# Tuning a minibinder against a putative metal-binding protein

The target is a putative metal-binding protein from environmental samples, possibly a single domain of it.

Target sequence: MAEARELALSSRFVKVRSGKLEVWVYLGPREDHLLVAAGHPKEMGKAAEEPVYCSCEAFQLRFISEERSLACKHVHALRLVLRGLATHTEVELKDPGQLAEIINEVIDIGRSVTLRKVLSGLVNDSPS

Starting binder, 64 residues: MSREERFARRMEGLIIWFMRMARRYGFDEAYELLNLIGDYLARKGDVNLLDYFERVFERFRRFQ

Predicted starting complex, target first:
């Protein structure tokens, strides 16, 4: 719980979008992780998003053992971000193939160079 | 653990969760994203990872 708050406040979460497609990436100091959040159908039009997946080892072990609480510190941290209790970065990709590339880099390698290049481009695009 | 084994575990978990979300929550974007992943692996030419991905994805696609 305290660890999740520290993760959320470290501002390492990036929402990566391409049109209607969306994932989250945690930019870790040693390993990146892919996360997914989904909206639940609700009584009223806008559904609240909840984190439902993380590629980290702790989440994978809980998923395999079918534990009731499918969570890890990254899921708990992302929940805080989704509730507006911590900041995040958001990027929009014109090419959905680039989104798939980022996902594969995180899942296969554990680090997305492509996402870091995109983020670097955002900083450069802001000066005036 | 080998590169392929790590990929397989993480990707299977991702596919299972996307399929679960598609069924329970109507998250159609899950199918679109999984297809884009397959297309990327095909373009990259990583035949071993593509073969694994296709077998896992097809299994869960049929299981509905």
């Amino acid at each position: 719980m305290a660890e999740a708050r520290e993760l959320a406040l470290s501002s390492r979460f990036v929402k990566v979008r391409s049109g209607k497609l969306e994932v989250w990436v945690y930019l870790g100091p040693r390993e990146d992780h892919l996360l997914v959040a989904a909206g639940h159908p609700k009584e009223m039009g806008k559904a609240a998003e909840e984190p439902v997946y993380c590629s980290c080892e702790a989440f994978q072990l809980r998923f395999i053992s079918e534990e009731r609480s499918l969570a890890c510190k990254h899921v708990h941290a992302l929940r805080l971000v989704l509730r507006g209790l911590a900041t995040h970065t958001e990027v929009e990709l014109k090419d959905p193939g680039q989104l798939a590339e980022i996902i594969n880099e995180v899942i296969d390698i554990g680090r997305s160079v492509t996402l870091r290049k995109v983020l670097s481009g955002l900083v450069n695009d802001s000066p005036s | 653990m080998s590169r392929e084994e790590r990929f397989a575990r993480r990707m299977e978990g991702l596919i299972i969760w996307f399929m679960r979300m598609a069924r329970r929550y109507g998250f159609d974007e899950a199918y679109e994203l999984l297809n884009l992943i397959g297309d990327y692996l095909a373009r990259k030419g990583d035949v071993n990872l593509l073969d694994y991905f296709e077998r896992v994805f097809e299994r869960f696609r049929r299981f509905q």

Every structure and binding outcome here comes from computation, and none has been measured in an experiment.

Trial 1. Binding after R10F is predicted to be far weaker than for the starting design, our first baseline. Arg10, on the binder's first helix, forms a salt bridge with target Glu31, hydrogen-bonds to the backbone of target Ser55 and Ile107, and rests against Ile107. A phenyl ring offers neither charge nor hydrogen-bond donors, which probably explains the loss, though the variant cannot be placed reliably on the target.

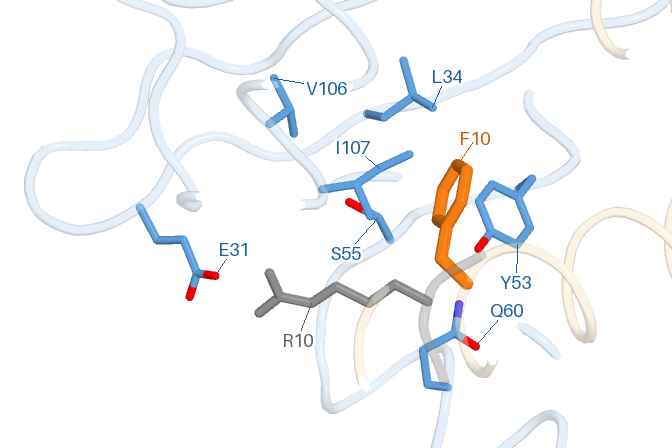
R10F near target Glu31, Tyr53, Ser55 and Ile107, with the old side chain gray, the new one orange and the target's residues blue. Throughout, dashed lines are the polar contacts of just the one model drawn; only those that persist from model to model count as bonds in the text.

Trial 2. Benchmarked against the baseline, R3K+F7H+R20Y+I37A ranks far lower for predicted binding. In the baseline, binder Arg3 pairs with target Asp108, Phe7 lies against target Ile107 and Asp108, Arg20 grazes target Phe63 and Leu70, and Ile37 meets target Ile103. Histidine and alanine may give up useful hydrophobic packing, but the new pose is uncertain and no single swap can be blamed.

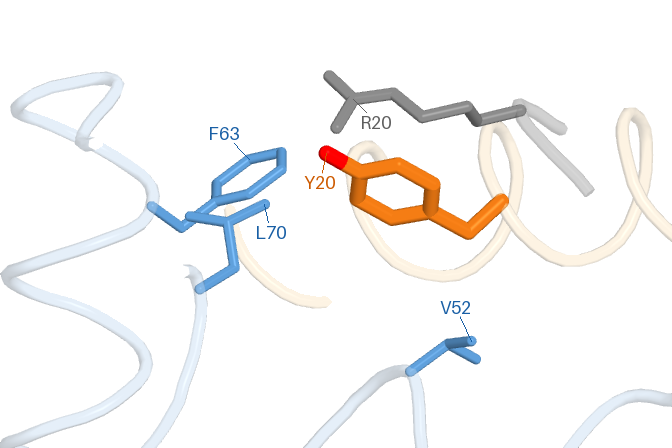
R20Y beside target Val52, Phe63 and Leu70, with the variant laid onto the baseline's pose.

Trial 3. The F7L variant is expected to be a weaker binder than the baseline. Leucine keeps this first-helix position hydrophobic but lacks the broad, flat face that phenylalanine presents to target Ile107 and Asp108. Its own contacts are unresolved, so a preference for a large ring here is an inference.

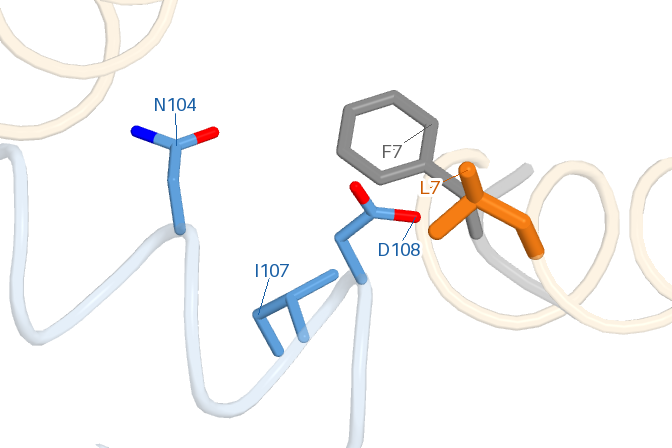
F7L beside target Asn104, Ile107 and Asp108.

Trial 4. R3Y weakens predicted binding to the target. Arg3, near the start of the binder's first helix, makes a salt bridge with target Asp108. Tyrosine can donate a hydrogen bond but has no positive charge. Losing the ion pair is the likely cost, although no dependable pose confirms it.

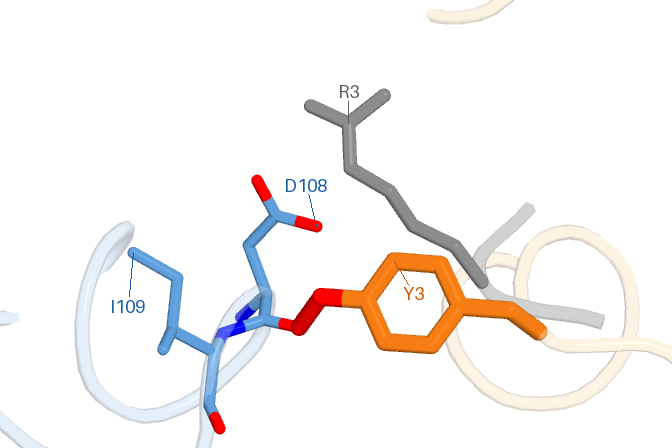
R3Y beside target Asp108 and Ile109.

Trial 5. Binding after I16R is predicted to be stronger, and this variant becomes the baseline. Both side chains reach from the first helix to target Phe63, and arginine's long stem and flat, charged tip can suit an aromatic neighbor. The contact changes lie elsewhere: binder Trp17 gains target Val36 and Pro51, binder Met21 also reaches Pro51, and binder Leu33 loses target Leu99 and Ile103. The binder may be settling into a slightly different fit.

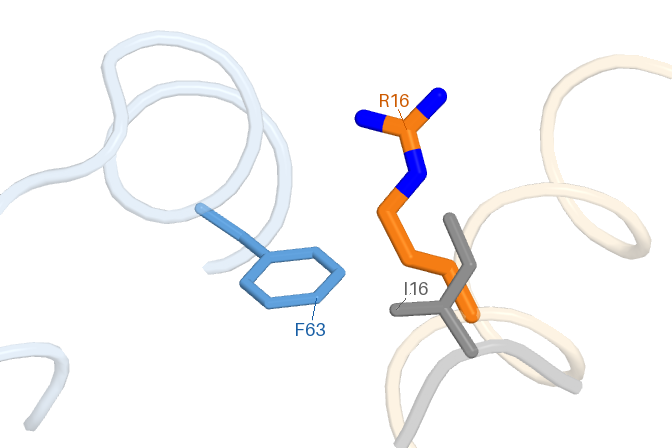
I16R beside target Phe63.

Trial 6. Compared with the new baseline, R10Q+L14W+R16N+F27I ranks far lower for predicted binding. Glutamine cannot keep Arg10's salt bridge to target Glu31, and tryptophan adds bulk where Leu14 sits against target Leu34 and Tyr53. The other swaps shrink the side chains facing target Phe63 (Arg16) and target Val36 and Ala38 (Phe27). With no clear pose, any of these could matter.

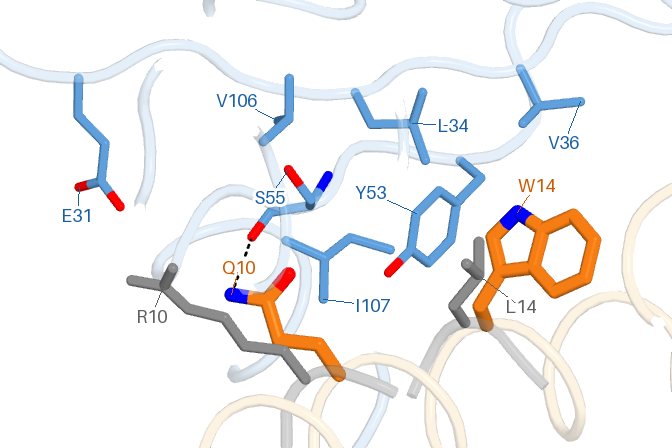
R10Q and L14W among target Glu31, Leu34, Tyr53 and Ile107.

Trial 7. The F7L+L14W+L36W+I37K variant is modelled as a far weaker binder than the baseline, with an uncertain placement. F7L has already cost something alone. On the binder's second helix, tryptophan replaces the leucine touching target Pro96, and lysine brings a charge to where Ile37 meets target Ile103. Crowding at positions 14 and 36 and a buried charge at 37 are plausible further penalties.

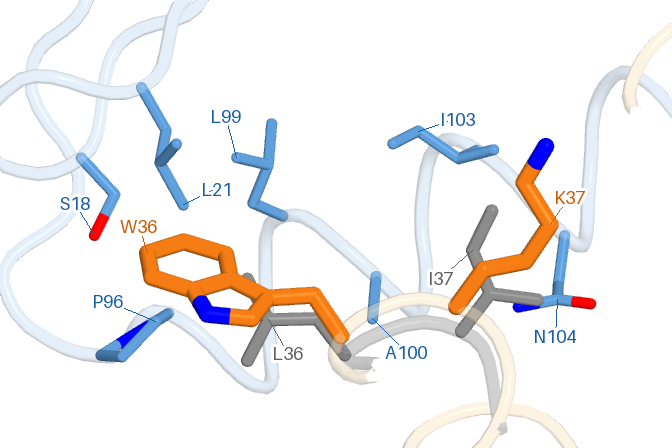
L36W and I37K near target Leu21, Pro96 and Ile103, with the variant laid onto the baseline's pose.

Trial 8. R3N+L14W+Y25G+L41S sharply weakens predicted binding. Besides enlarging Leu14 again, it removes the charge that pairs with target Asp108, the ring that touches target Glu43 and the leucine beside target Asn104. Glycine may also loosen the first helix. The variant has no well-defined position on the target, so these effects stay entangled.

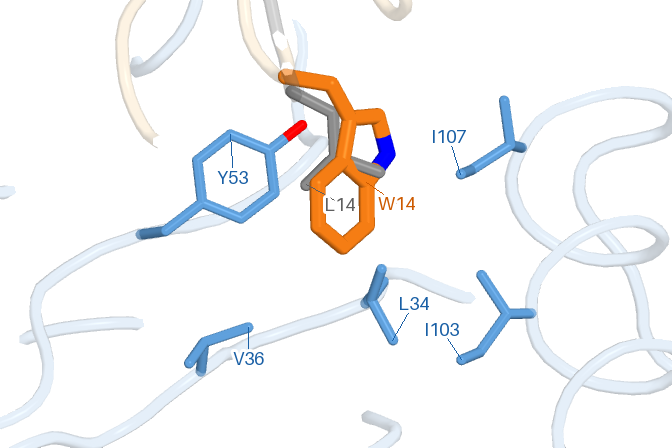
L14W among target Leu34, Val36, Tyr53, Ile103 and Ile107.

Trial 9. Binding after R10E+R20I+E32T+Y40W is predicted to be far weaker. Glutamate at binder position 10 would face target Glu31 with a like charge, while threonine at 32 cannot keep the salt bridge to target Lys20. Arg20's contact with target Phe63 and Tyr40's with target Ala100, Glu101 and Asn104 are also at stake. The charge changes are natural suspects, but the modelled complex is too uncertain to say.

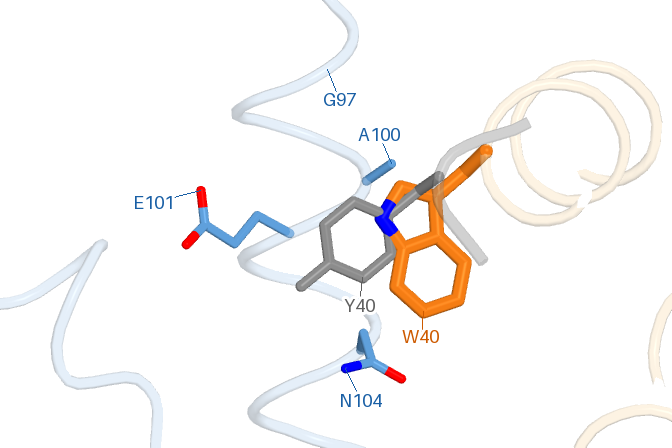
Y40W beside target Gly97, Ala100, Glu101 and Asn104.

Trial 10. Set against the baseline, L14I+Y25W+E32K+L36F ranks far lower for predicted binding. Lysine at binder position 32 could turn the attraction to target Lys20 into repulsion. Isoleucine changes the shape presented to target Leu34 and Tyr53, and larger side chains now occupy the spots by target Glu43 and Pro96. No trustworthy pose emerges to separate these possibilities.

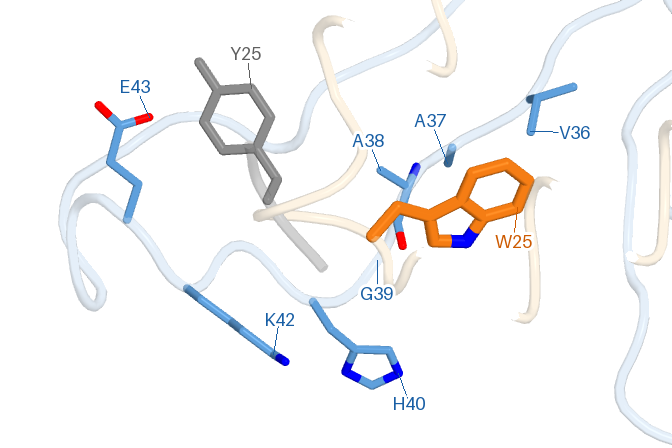
Y25W near target Ala38, His40 and Glu43, with the variant laid onto the baseline's pose.

Trial 11. The R10Q+F27S+L36Y+I37A variant is expected to be a far weaker binder than the baseline. It again removes the charge facing target Glu31 and puts a ring by target Pro96. Serine and alanine also strip away hydrophobic surface that covers target Val36, Ala38 and Ile103. Poorer packing may add to the lost salt bridge, though the binder's location is unresolved.

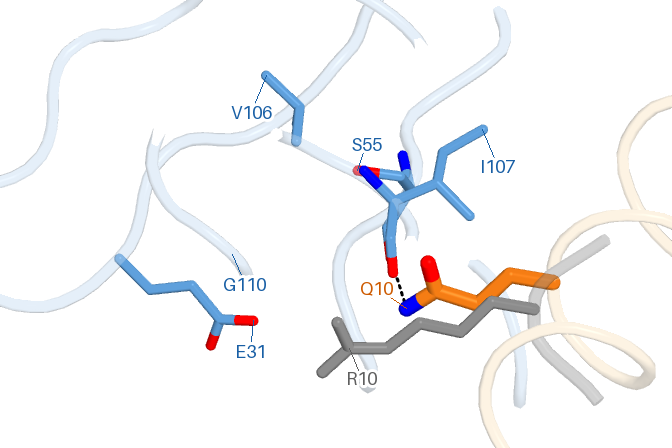
R10Q near target Glu31, Ser55, Val106 and Ile107.

Trial 12. L14Y+L36E greatly weakens predicted binding, even though both new side chains touch more of the target. Tyr14 keeps target Leu34 and Tyr53 and adds Val36 and Ile103, while Glu36 keeps target Pro96 and adds Gly97. Among other shifts, binder Trp17, Phe18 and Arg20 lose target Pro51, Val36 and Phe63, respectively. The tyrosine may disturb its neighbors' fit, or the glutamate may sit poorly on a nonpolar patch.

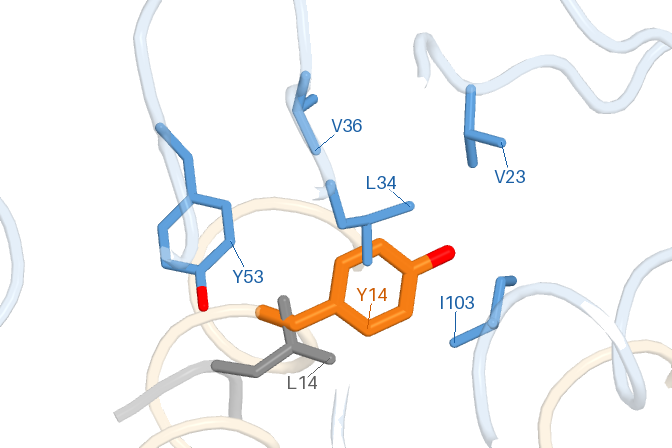
L14Y among target Val23, Leu34, Val36, Tyr53 and Ile103.

Trial 13. Binding after F18L+R20K+E29D+Y40K is predicted to be far weaker. The first three swaps are fairly conservative, at binder positions touching target Val36, Phe63 and Leu21, respectively. Y40K is more drastic, taking away the ring that lies along the target helix bearing Ala100, Glu101 and Asn104. That could be the main loss, but the swap is not isolated and the pose is doubtful.

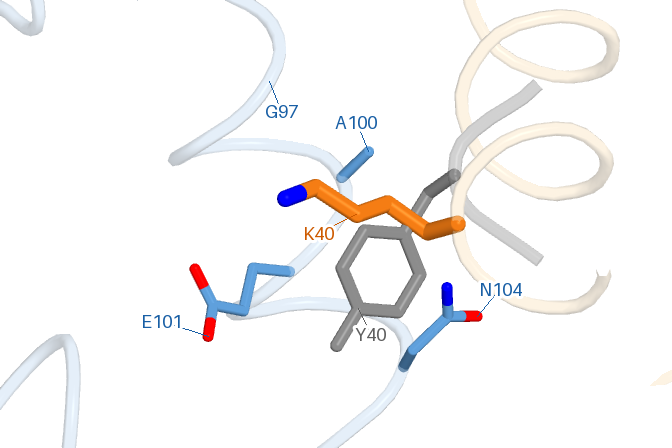
Y40K beside target Gly97, Ala100, Glu101 and Asn104.

Trial 14. Next to the baseline, F7W+R10Y+L14F+L41I ranks far lower for predicted binding. It lines one face of the first helix with large rings, opposite target Ile107, Glu31 and Leu34, and alters the binder's contact with target Asn104. The fit cannot be resolved. Losing Arg10's charge could be enough, as trial 1 suggests, so this says little about the other swaps.

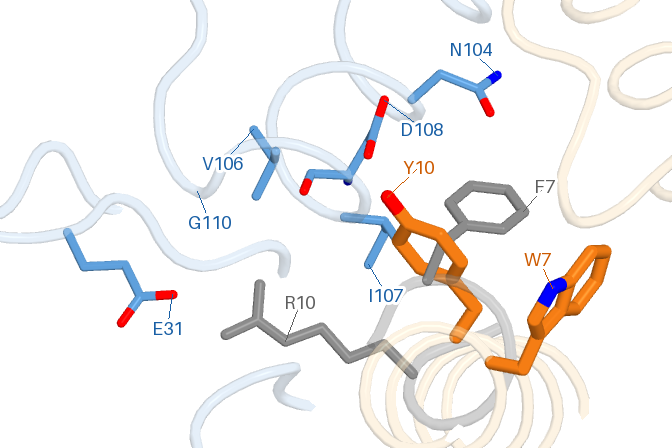
F7W and R10Y near target Glu31, Asn104, Ile107 and Asp108, with the variant laid onto the baseline's pose.

Trial 15. The F7W+F27W variant is predicted to be a stronger binder than the baseline, and takes its place. Trp7 keeps the packing against target Ile107 and Asp108 and adds a hydrogen bond to target Asn104, which phenylalanine's ring cannot make. In the loop after the first helix, Trp27 keeps target Val36 and Ala38 and extends to Gly39. Both sites appear to accommodate a larger ring, though the credit cannot be divided.

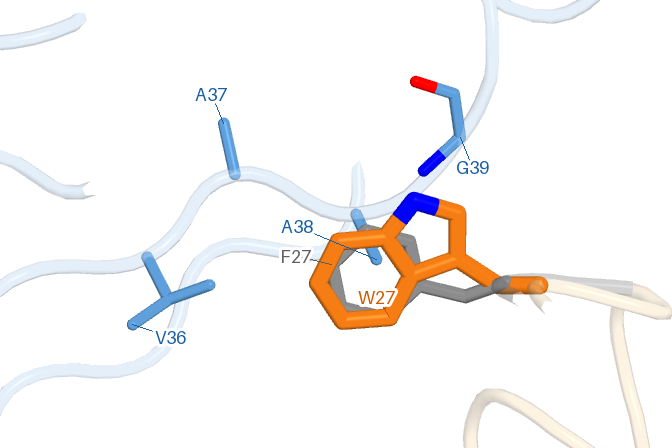
F27W beside target Val36, Ala37, Ala38 and Gly39.

Trial 16. F18L+L33M+L36V+F63L strengthens predicted binding and is carried forward. On the second helix, Leu33 touches target Leu21, whereas the flexible Met33 reaches target Val23, Val36 and Ile103. The binder's compact Val36 keeps target Pro96 and picks up Leu21. Leu18 only brushes target Val36, and binder position 63 has no lasting target contact before or after. Elsewhere, binder Tyr25 gains target Pro41 and binder Glu29 loses Leu21. Better hydrophobic packing by the second helix is a reasonable explanation, but no swap is isolated.

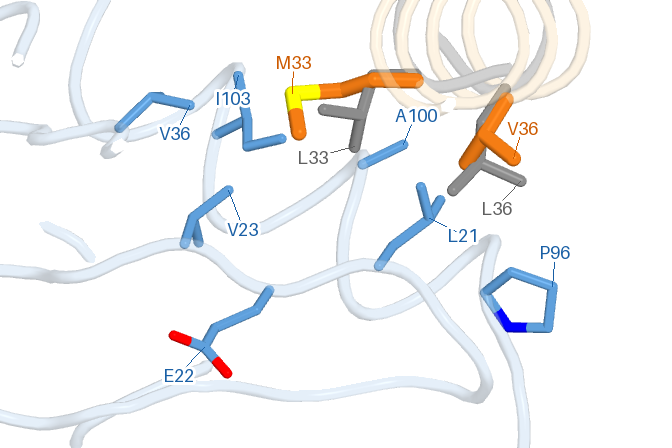
L33M and L36V among target Leu21, Val23, Val36, Pro96 and Ile103.

Trial 17. Binding after R10K+L14E+M21I+L41M is predicted to be far weaker, and the pose is unreliable. Lysine keeps a positive charge for target Glu31 but lacks arginine's broad hydrogen-bonding tip. Glutamate brings a charge into the hydrophobic contact with target Leu34 and Tyr53, probably a costly change. Isoleucine also shortens Met21's reach toward target Ala38 and Pro51, while the replaced Leu41 only skims target Asn104.

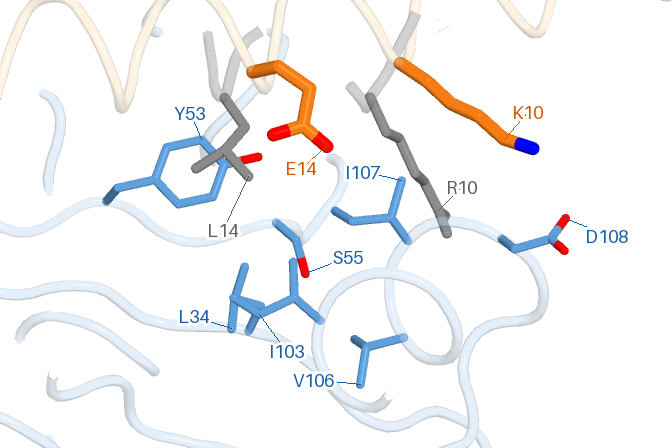
R10K and L14E near target Leu34, Tyr53, Ser55 and Ile107, with the variant laid onto the baseline's pose.

The best design overall comes from trial 16 and carries F7W+I16R+F18L+F27W+L33M+L36V+F63L. Its interface is modelled with confidence, and its predicted binding is far better than the starting design's.

Final binder: MSREERWARRMEGLIRWLMRMARRYGWDEAYEMLNVIGDYLARKGDVNLLDYFERVFERFRRLQ

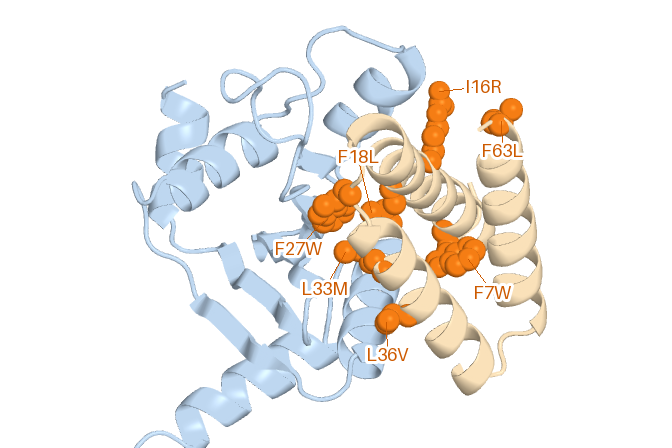
The whole final complex, with the target pale blue, the binder pale orange and the side chains that differ from the start as orange spheres.

For this target, the predictions favor a hydrophobic center bordered by well-placed positive charges. On the binder's first helix, that means Arg10 for target Glu31 and Arg3 for target Asp108, each supported by a single swap, alongside Arg9's untested salt bridge to target Glu57. Arginine is also preferred to isoleucine at binder position 16, beside target Phe63. Position 7 favors a large ring over target Ile107, with tryptophan also able to hydrogen-bond to target Asn104.

In the center, the favored design keeps Leu14 against target Leu34 and Tyr53, and Trp17 and Met21 around target Pro51. Binder Trp27 and Met33 cover target Val36, while the binder's Val36, Ile37 and Tyr40 follow the target helix from Pro96 to Asn104.

The predictions argue most directly against replacing Arg10 with a ring, removing Arg3's charge or trading the ring at position 7 for leucine. Evidence from combined swaps also cautions against replacing Leu14, putting a ring or a charge at position 36, shrinking positions 27 or 37, and giving up Tyr40 or Glu32. Extra contacts alone do not guarantee better predicted binding, since a side chain can touch more of the target while its neighbors lose their hold.